Client: My target is a DUF1795 domain-containing protein: MNLLYDENTEGCLQKPVLTQEIKLVDGLLTARIPVLLKEMSDNGKEAYYPYEDRPEMIFADDTGECQMTFQMIDKKLGPDETGIAAEAVREYISSIYPRNELSPVHRYDKGKFQCGWFTMELEEAGESSQHVKAVLSVHNRMLLVTATFPEQDRLKWEALLKYFFDTLEETA

My starting design is a 79-residue minibinder: MNVEKVKEVLKKKGVPFLDVILLEEDDEFIVVILIQGEDDFPEPRINKKTKEMKSSFGELKGSTEVNLKELIEVIKELL

Modelled complex:
Amino acid sequence: MNLLYDENTEGCLQKPVLTQEIKLVDGLLTARIPVLLKEMSDNGKEAYYPYEDRPEMIFADDTGECQMTFQMIDKKLGPDETGIAAEAVREYISSIYPRNELSPVHRYDKGKFQCGWFTMELEEAGESSQHVKAVLSVHNRMLLVTATFPEQDRLKWEALLKYFFDTLEETA
Amino acid sequence: MNVEKVKEVLKKKGVPFLDVILLEEDDEFIVVILIQGEDDFPEPRINKKTKEMKSSFGELKGSTEVNLKELIEVIKELL
Repeated sequence: MNLLYDENTEGCLQKPVLTQEIKLVDGLLTARIPVLLKEMSDNGKEAYYPYEDRPEMIFADDTGECQMTFQMIDKKLGPDETGIAAEAVREYISSIYPRNELSPVHRYDKGKFQCGWFTMELEEAGESSQHVKAVLSVHNRMLLVTATFPEQDRLKWEALLKYFFDTLEETA
Repeated sequence: MNVEKVKEVLKKKGVPFLDVILLEEDDEFIVVILIQGEDDFPEPRINKKTKEMKSSFGELKGSTEVNLKELIEVIKELL
């Protein structure tokens, strides 16, 4: 009988991950996200996001450890401005979470929509998680995409997020 | 597709990688992602019938290109 915790990871991506197509922004966009994520109910949103400007779409796994959110902001934003906008978001987040480590802003320009993004590391009760904030320009409006996942799943989630960005497109 | 078997075969061939993830599979296509490190995650899309790769990723770098070719061959063998 092994009484000690094994070295095996307990992250949300312990098995092979398939993706699913979702529709975003009232059907304007489609993209692929992990099948383990389910859209949060209105009751769930009110329980976990009890504020008026919460994201309109929130997807989470059964445990809540892995989440993706999508929010269209009523702010003009051209494709060439996503990096600057991500810097502004980063500065705002830094003022709220002054003790958390934030990455520099990075660019991802290989998808159909220009993207500026950064990460924040959170540690709670000895467990580390990554929080990604991504700013995209969609029809010259700001789309804010966030993702949350355990640190041990970071490389896999980076790959899944790349696939999300690569598959994000206008609905035909 | 059994991605654990794919990884087992790659290891036996001495092909280095960090992980392989199955992203999509239906009757026509398989999409996987090969994780080699922190950069460039090639995501081949493979037609199950023709066994030809269709991919949207750009230019591959050195050893990543070699390892991707080995992955595709393993997937072809297991289809």

Where does it sit?

Consultant: The target offers a loop and strand running from Q14 to T19, a neighbouring R32, and a helical face from R154 to D166. The binder's first strand makes backbone hydrogen bonds to target L18 and T19, while its second strand and a loop cover the helix. All structures and outcomes here are computed predictions, with nothing measured in a lab.

Client: What does E38D/E43L do? These binder loop glutamates form salt bridges with target R154 and K162, respectively.

Consultant: Predicted affinity is lower, and the variant has no reliable placement. Shortening one acid and removing the other may disrupt both bridges, but their effects can't be separated.

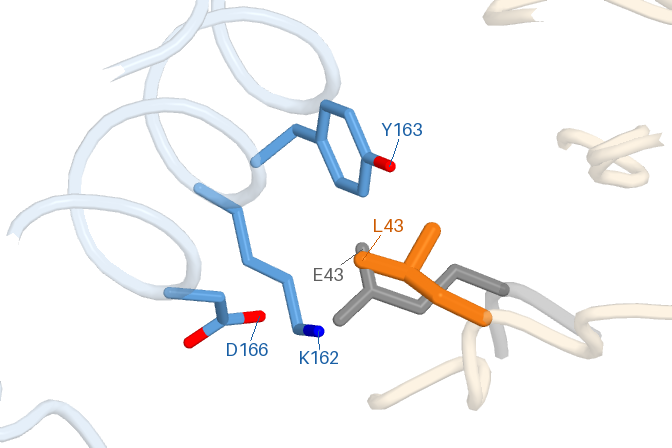
E43L laid onto the parent's pose, with the old side chain gray, the new one orange, and target K162, Y163 and D166 blue. Throughout, dashed lines are the polar contacts of just the one model drawn; the description keeps to bonds found in a majority of the models.

Client: And L22I? That first-strand leucine touches target L18 and pairs with its backbone.

Consultant: This lowers predicted affinity. Isoleucine touches target P16 and L18, but the backbone hydrogen bond disappears, as does binder I35's contact with target A159. Branching close to the backbone may disturb the strand's alignment.

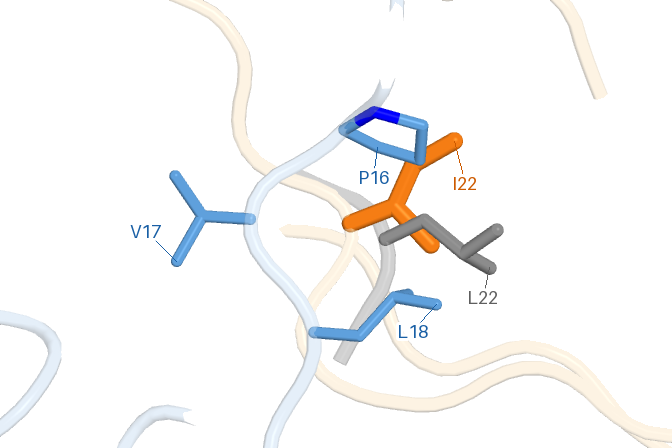
L22I beside target P16, V17 and L18.

Client: What about L23Q/E43I? Binder L23 hydrogen-bonds to target T19 and rests against Y163, which binder E43 also touches.

Consultant: Predicted affinity is much lower, with no dependable pose. Putting an amide at a hydrophobic contact could be responsible, as could removing the salt bridge to target K162.

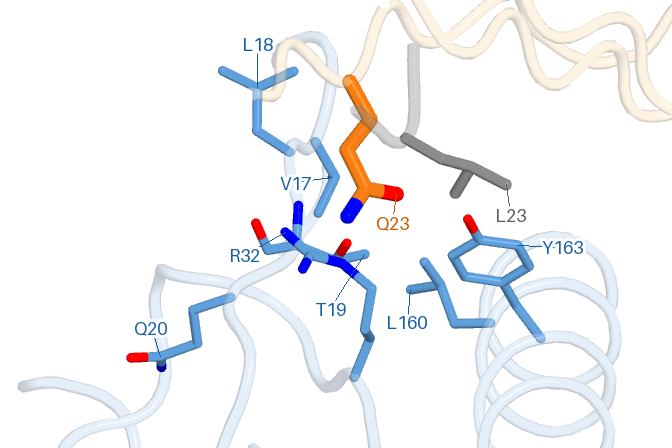
L23Q laid onto the parent's pose, near target T19, L160 and Y163.

Client: I33M alters a second-strand residue lying against target A159. How does it fare?

Consultant: Predicted affinity is higher, so this becomes the parent sequence. Methionine still touches target A159, while binder F41 gains target L155 and binder I21 loses target K156. The flexible side chain may let the surfaces settle together differently.

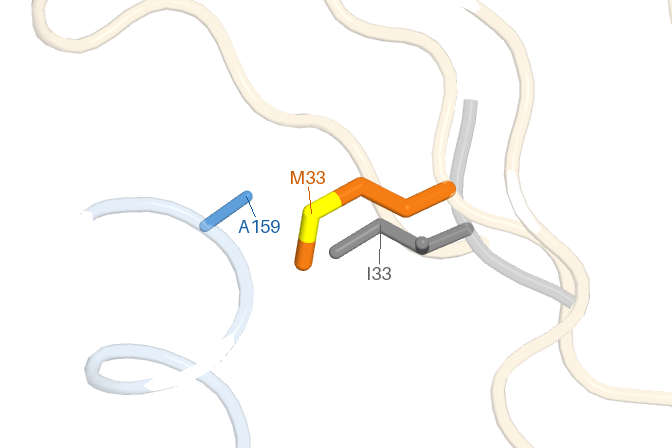
I33M beside target A159.

Client: And E24Y? Binder E24 forms a salt bridge with target R32 and a hydrogen bond with Y163.

Consultant: The variant has lower predicted affinity. Tyrosine lies against target R32 but makes neither polar interaction, and binder F41 loses target L155. Contact alone apparently can't replace the acid's chemistry.

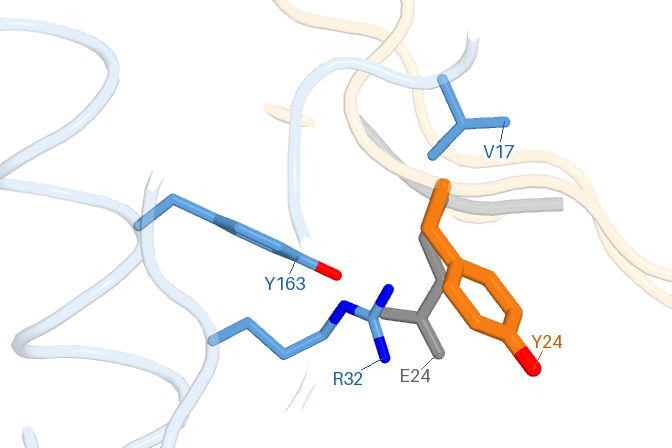
E24Y among target V17, R32 and Y163.

Client: What happens with F41Y? That loop phenylalanine covers target L155, E158, A159 and K162.

Consultant: Predicted affinity comes out lower. The ring loses target L155 and keeps the rest, suggesting that the added hydroxyl fits this partly hydrophobic patch poorly.

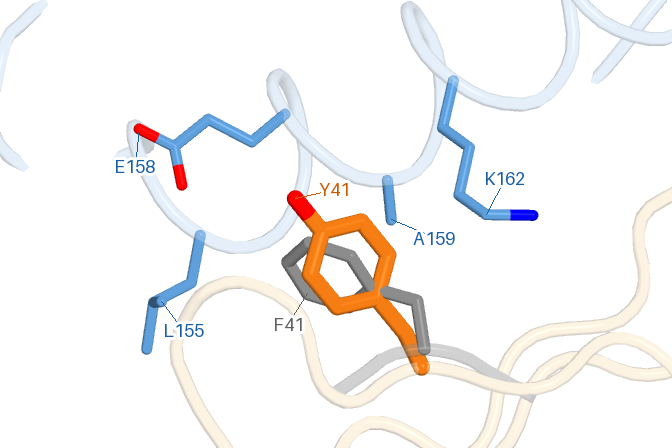
F41Y with target L155, E158, A159 and K162.

Client: How about E24Q/F41Y, changing both that ring and the acid paired with target R32?

Consultant: It is lower in predicted affinity than the parent sequence. Glutamine keeps the hydrogen bond to target Y163 without the salt bridge, and tyrosine again misses target L155. A new bridge from binder E4 to target K15 seems insufficient to compensate.

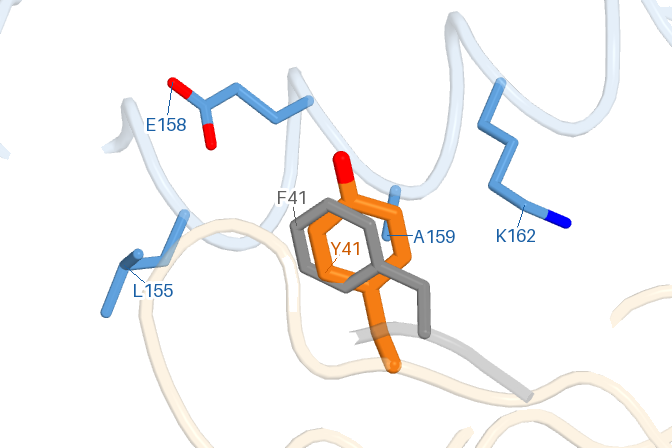
F41Y in the paired variant, with target L155, E158, A159 and K162.

Client: And I21L, in the first strand? The isoleucine currently touches target L18.

Consultant: Here predicted affinity is higher, and I21L joins I33M in the parent sequence. Leucine keeps target L18 and also reaches K156. Moving the branch outward probably improves the fit against the lysine's hydrocarbon stem.

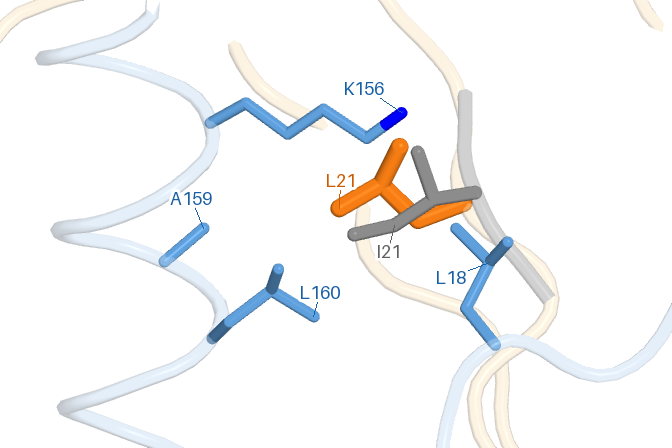
I21L among target L18, K156, A159 and L160.

Client: What does E38Y do? The glutamate touches target L155 and forms a salt bridge with R154.

Consultant: Predicted affinity is essentially unchanged, so the parent sequence stays. Tyrosine gives up target R154 and lies against L155 and E158, perhaps trading charge pairing for comparably useful packing.

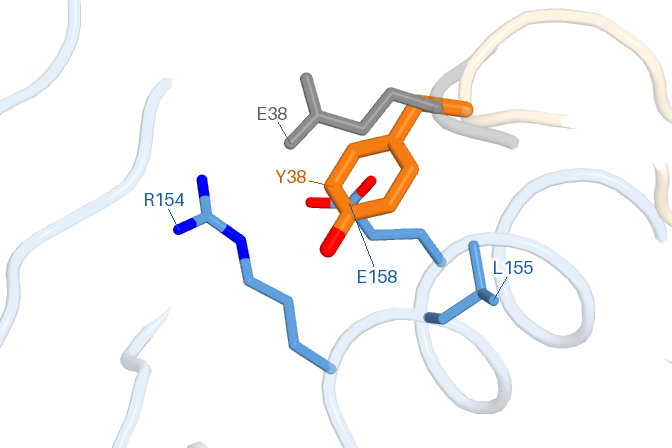
E38Y beside target R154, L155 and E158.

Client: And L18N/E38Y, replacing that glutamate along with the binder's own L18, a first-strand residue that only grazes target L155?

Consultant: Together they give higher predicted affinity, and both enter the parent sequence. Binder N18 meets target L155, and the tyrosine covers R154, L155 and E158. Binder E24 and M33 gain packing against target Y163, and binder F41 gains a backbone hydrogen bond to target K162. Since E38Y alone is neutral, L18N appears to make the difference, though it may need the tyrosine.

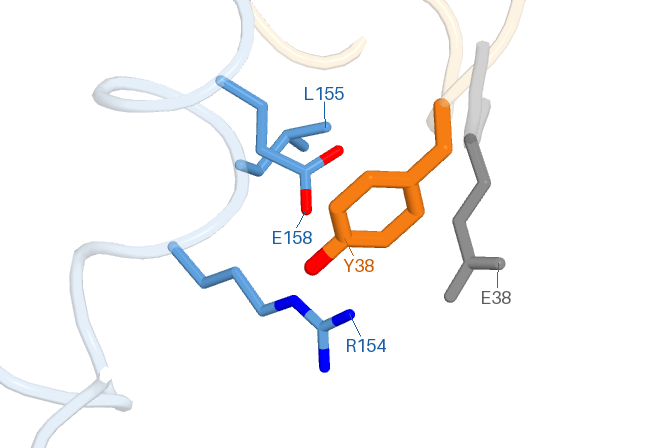
E38Y in the paired variant, with target R154, L155 and E158.

Client: What about M1S/E43A? Binder M1 brushes target Q14, while binder E43 bridges to target K162 and touches Y163 and the like-charged D166.

Consultant: Predicted affinity is far lower. Neither new residue holds a steady contact. Despite some new contacts elsewhere, binder L23 loses its backbone pairing with target T19, and binder F41 its hydrogen bond to target K162. Losing the glutamate is the likelier cause, but it isn't isolated.

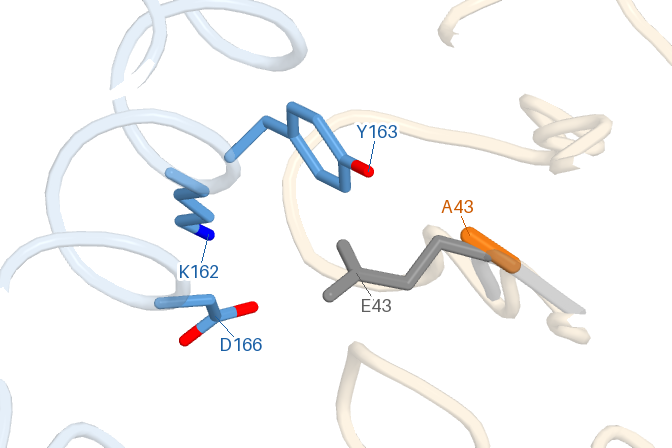
E43A with target K162, Y163 and D166.

Client: And T64L, in the binder's second helix, where threonine has no lasting target contact?

Consultant: Predicted affinity stays about level, and the change isn't kept. Leucine makes no lasting contact either, which probably explains the indifference.

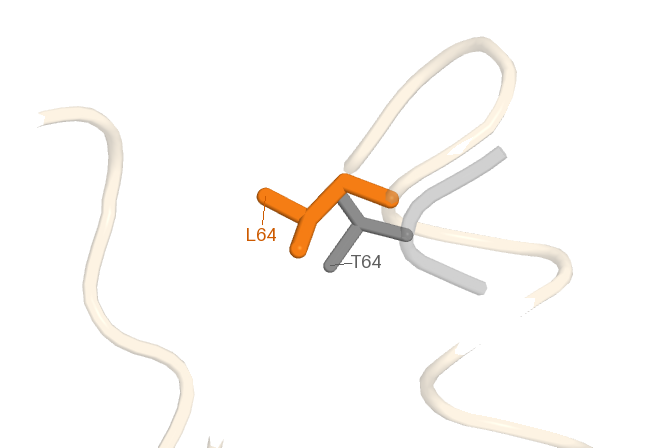
T64L, with no target residue near enough to draw.

Client: How does L23T fare? The leucine touches target T19 and Y163, and its backbone bonds to T19.

Consultant: Much lower predicted affinity results, and no trustworthy pose emerges. Threonine could make the same backbone bonds, so leucine's larger hydrophobic side chain probably helps hold this strand in place.

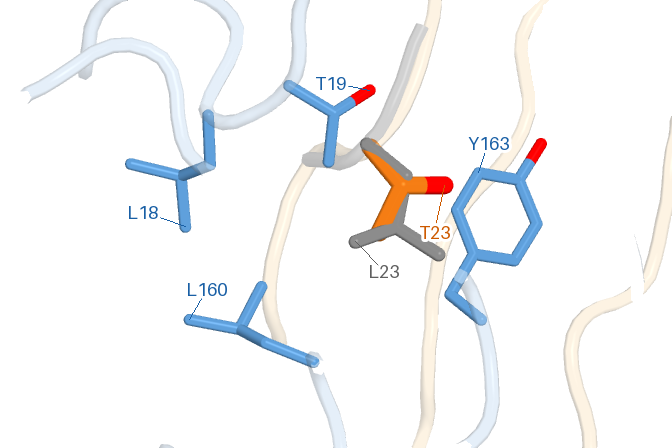
L23T laid onto the parent's pose, near target L18, T19, L160 and Y163.

Client: And E4V/I35K? Binder E4, in the first helix, pairs with target K15; binder I35, in the second strand, touches target L155 and A159.

Consultant: Predicted affinity is sharply lower, and the binder can't be placed with confidence. Lysine would bring charge into a hydrophobic patch and valine would remove a salt bridge; either or both could matter.

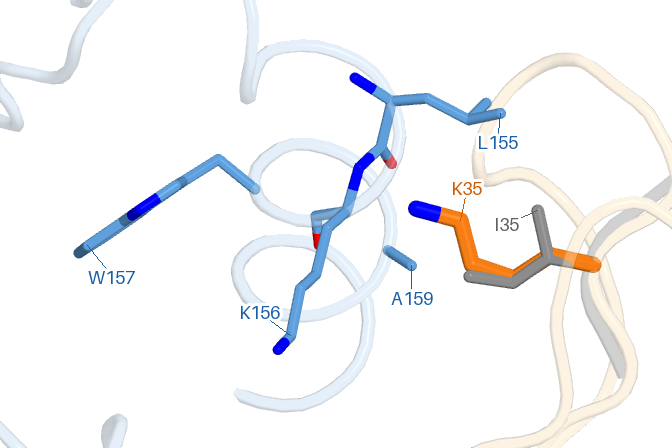
I35K laid onto the parent's pose, near target L155, K156, W157 and A159.

Client: What about L22V/E43M? Binder L22 touches target V17 and pairs with target L18, while binder E43 bridges to target K162.

Consultant: This variant's predicted affinity is far lower. Valine touches only target P16 and methionine only target Y163, so the backbone bond and salt bridge are gone. Binder M33, Y38 and F41 also lose contacts. Valine may misalign the strand as isoleucine seems to, but neither change can be singled out.

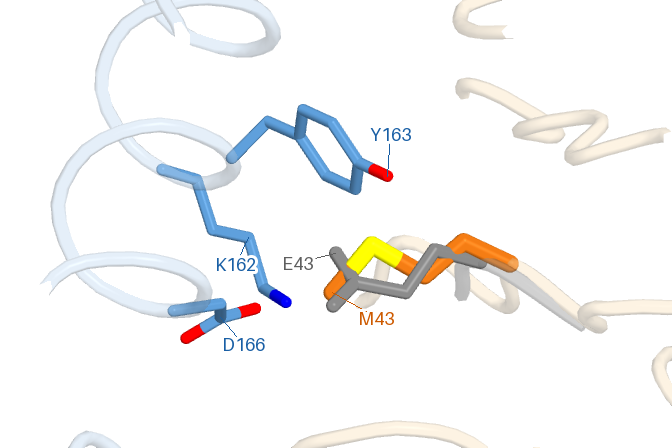
E43M with target K162, Y163 and D166.

Client: Which design is best overall?

Consultant: The one carrying L18N/I21L/I33M/E38Y, with a confidently modelled interface and much higher predicted affinity than the start: MNVEKVKEVLKKKGVPFNDVLLLEEDDEFIVVMLIQGYDDFPEPRINKKTKEMKSSFGELKGSTEVNLKELIEVIKELL

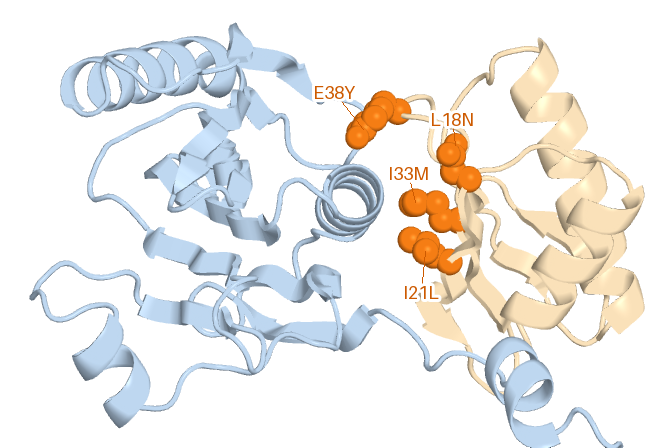
The final complex, with the target pale blue, the binder pale orange, and side chains that differ from the start as orange spheres.

Client: So what does this target want from a binder?

Consultant: The predictions favor leucines at binder positions 21 to 23, on a strand whose backbone pairs with target L18 and T19. Beside it, they favor hydrophobic binder residues V31, M33, I35 and F41 over target L155, A159 and Y163, with binder N18 and Y38 together near target L155. Around that core, binder glutamates 4, 24 and 43 meet target K15, R32 and K162, respectively.

They disfavor branching next to the backbone at binder positions 21 and 22, polar residues at 23, and tyrosine at 24 or 41. Lysine at 35 and loss of the acid at 4 or 43 also look worth avoiding, although that evidence comes only from paired changes.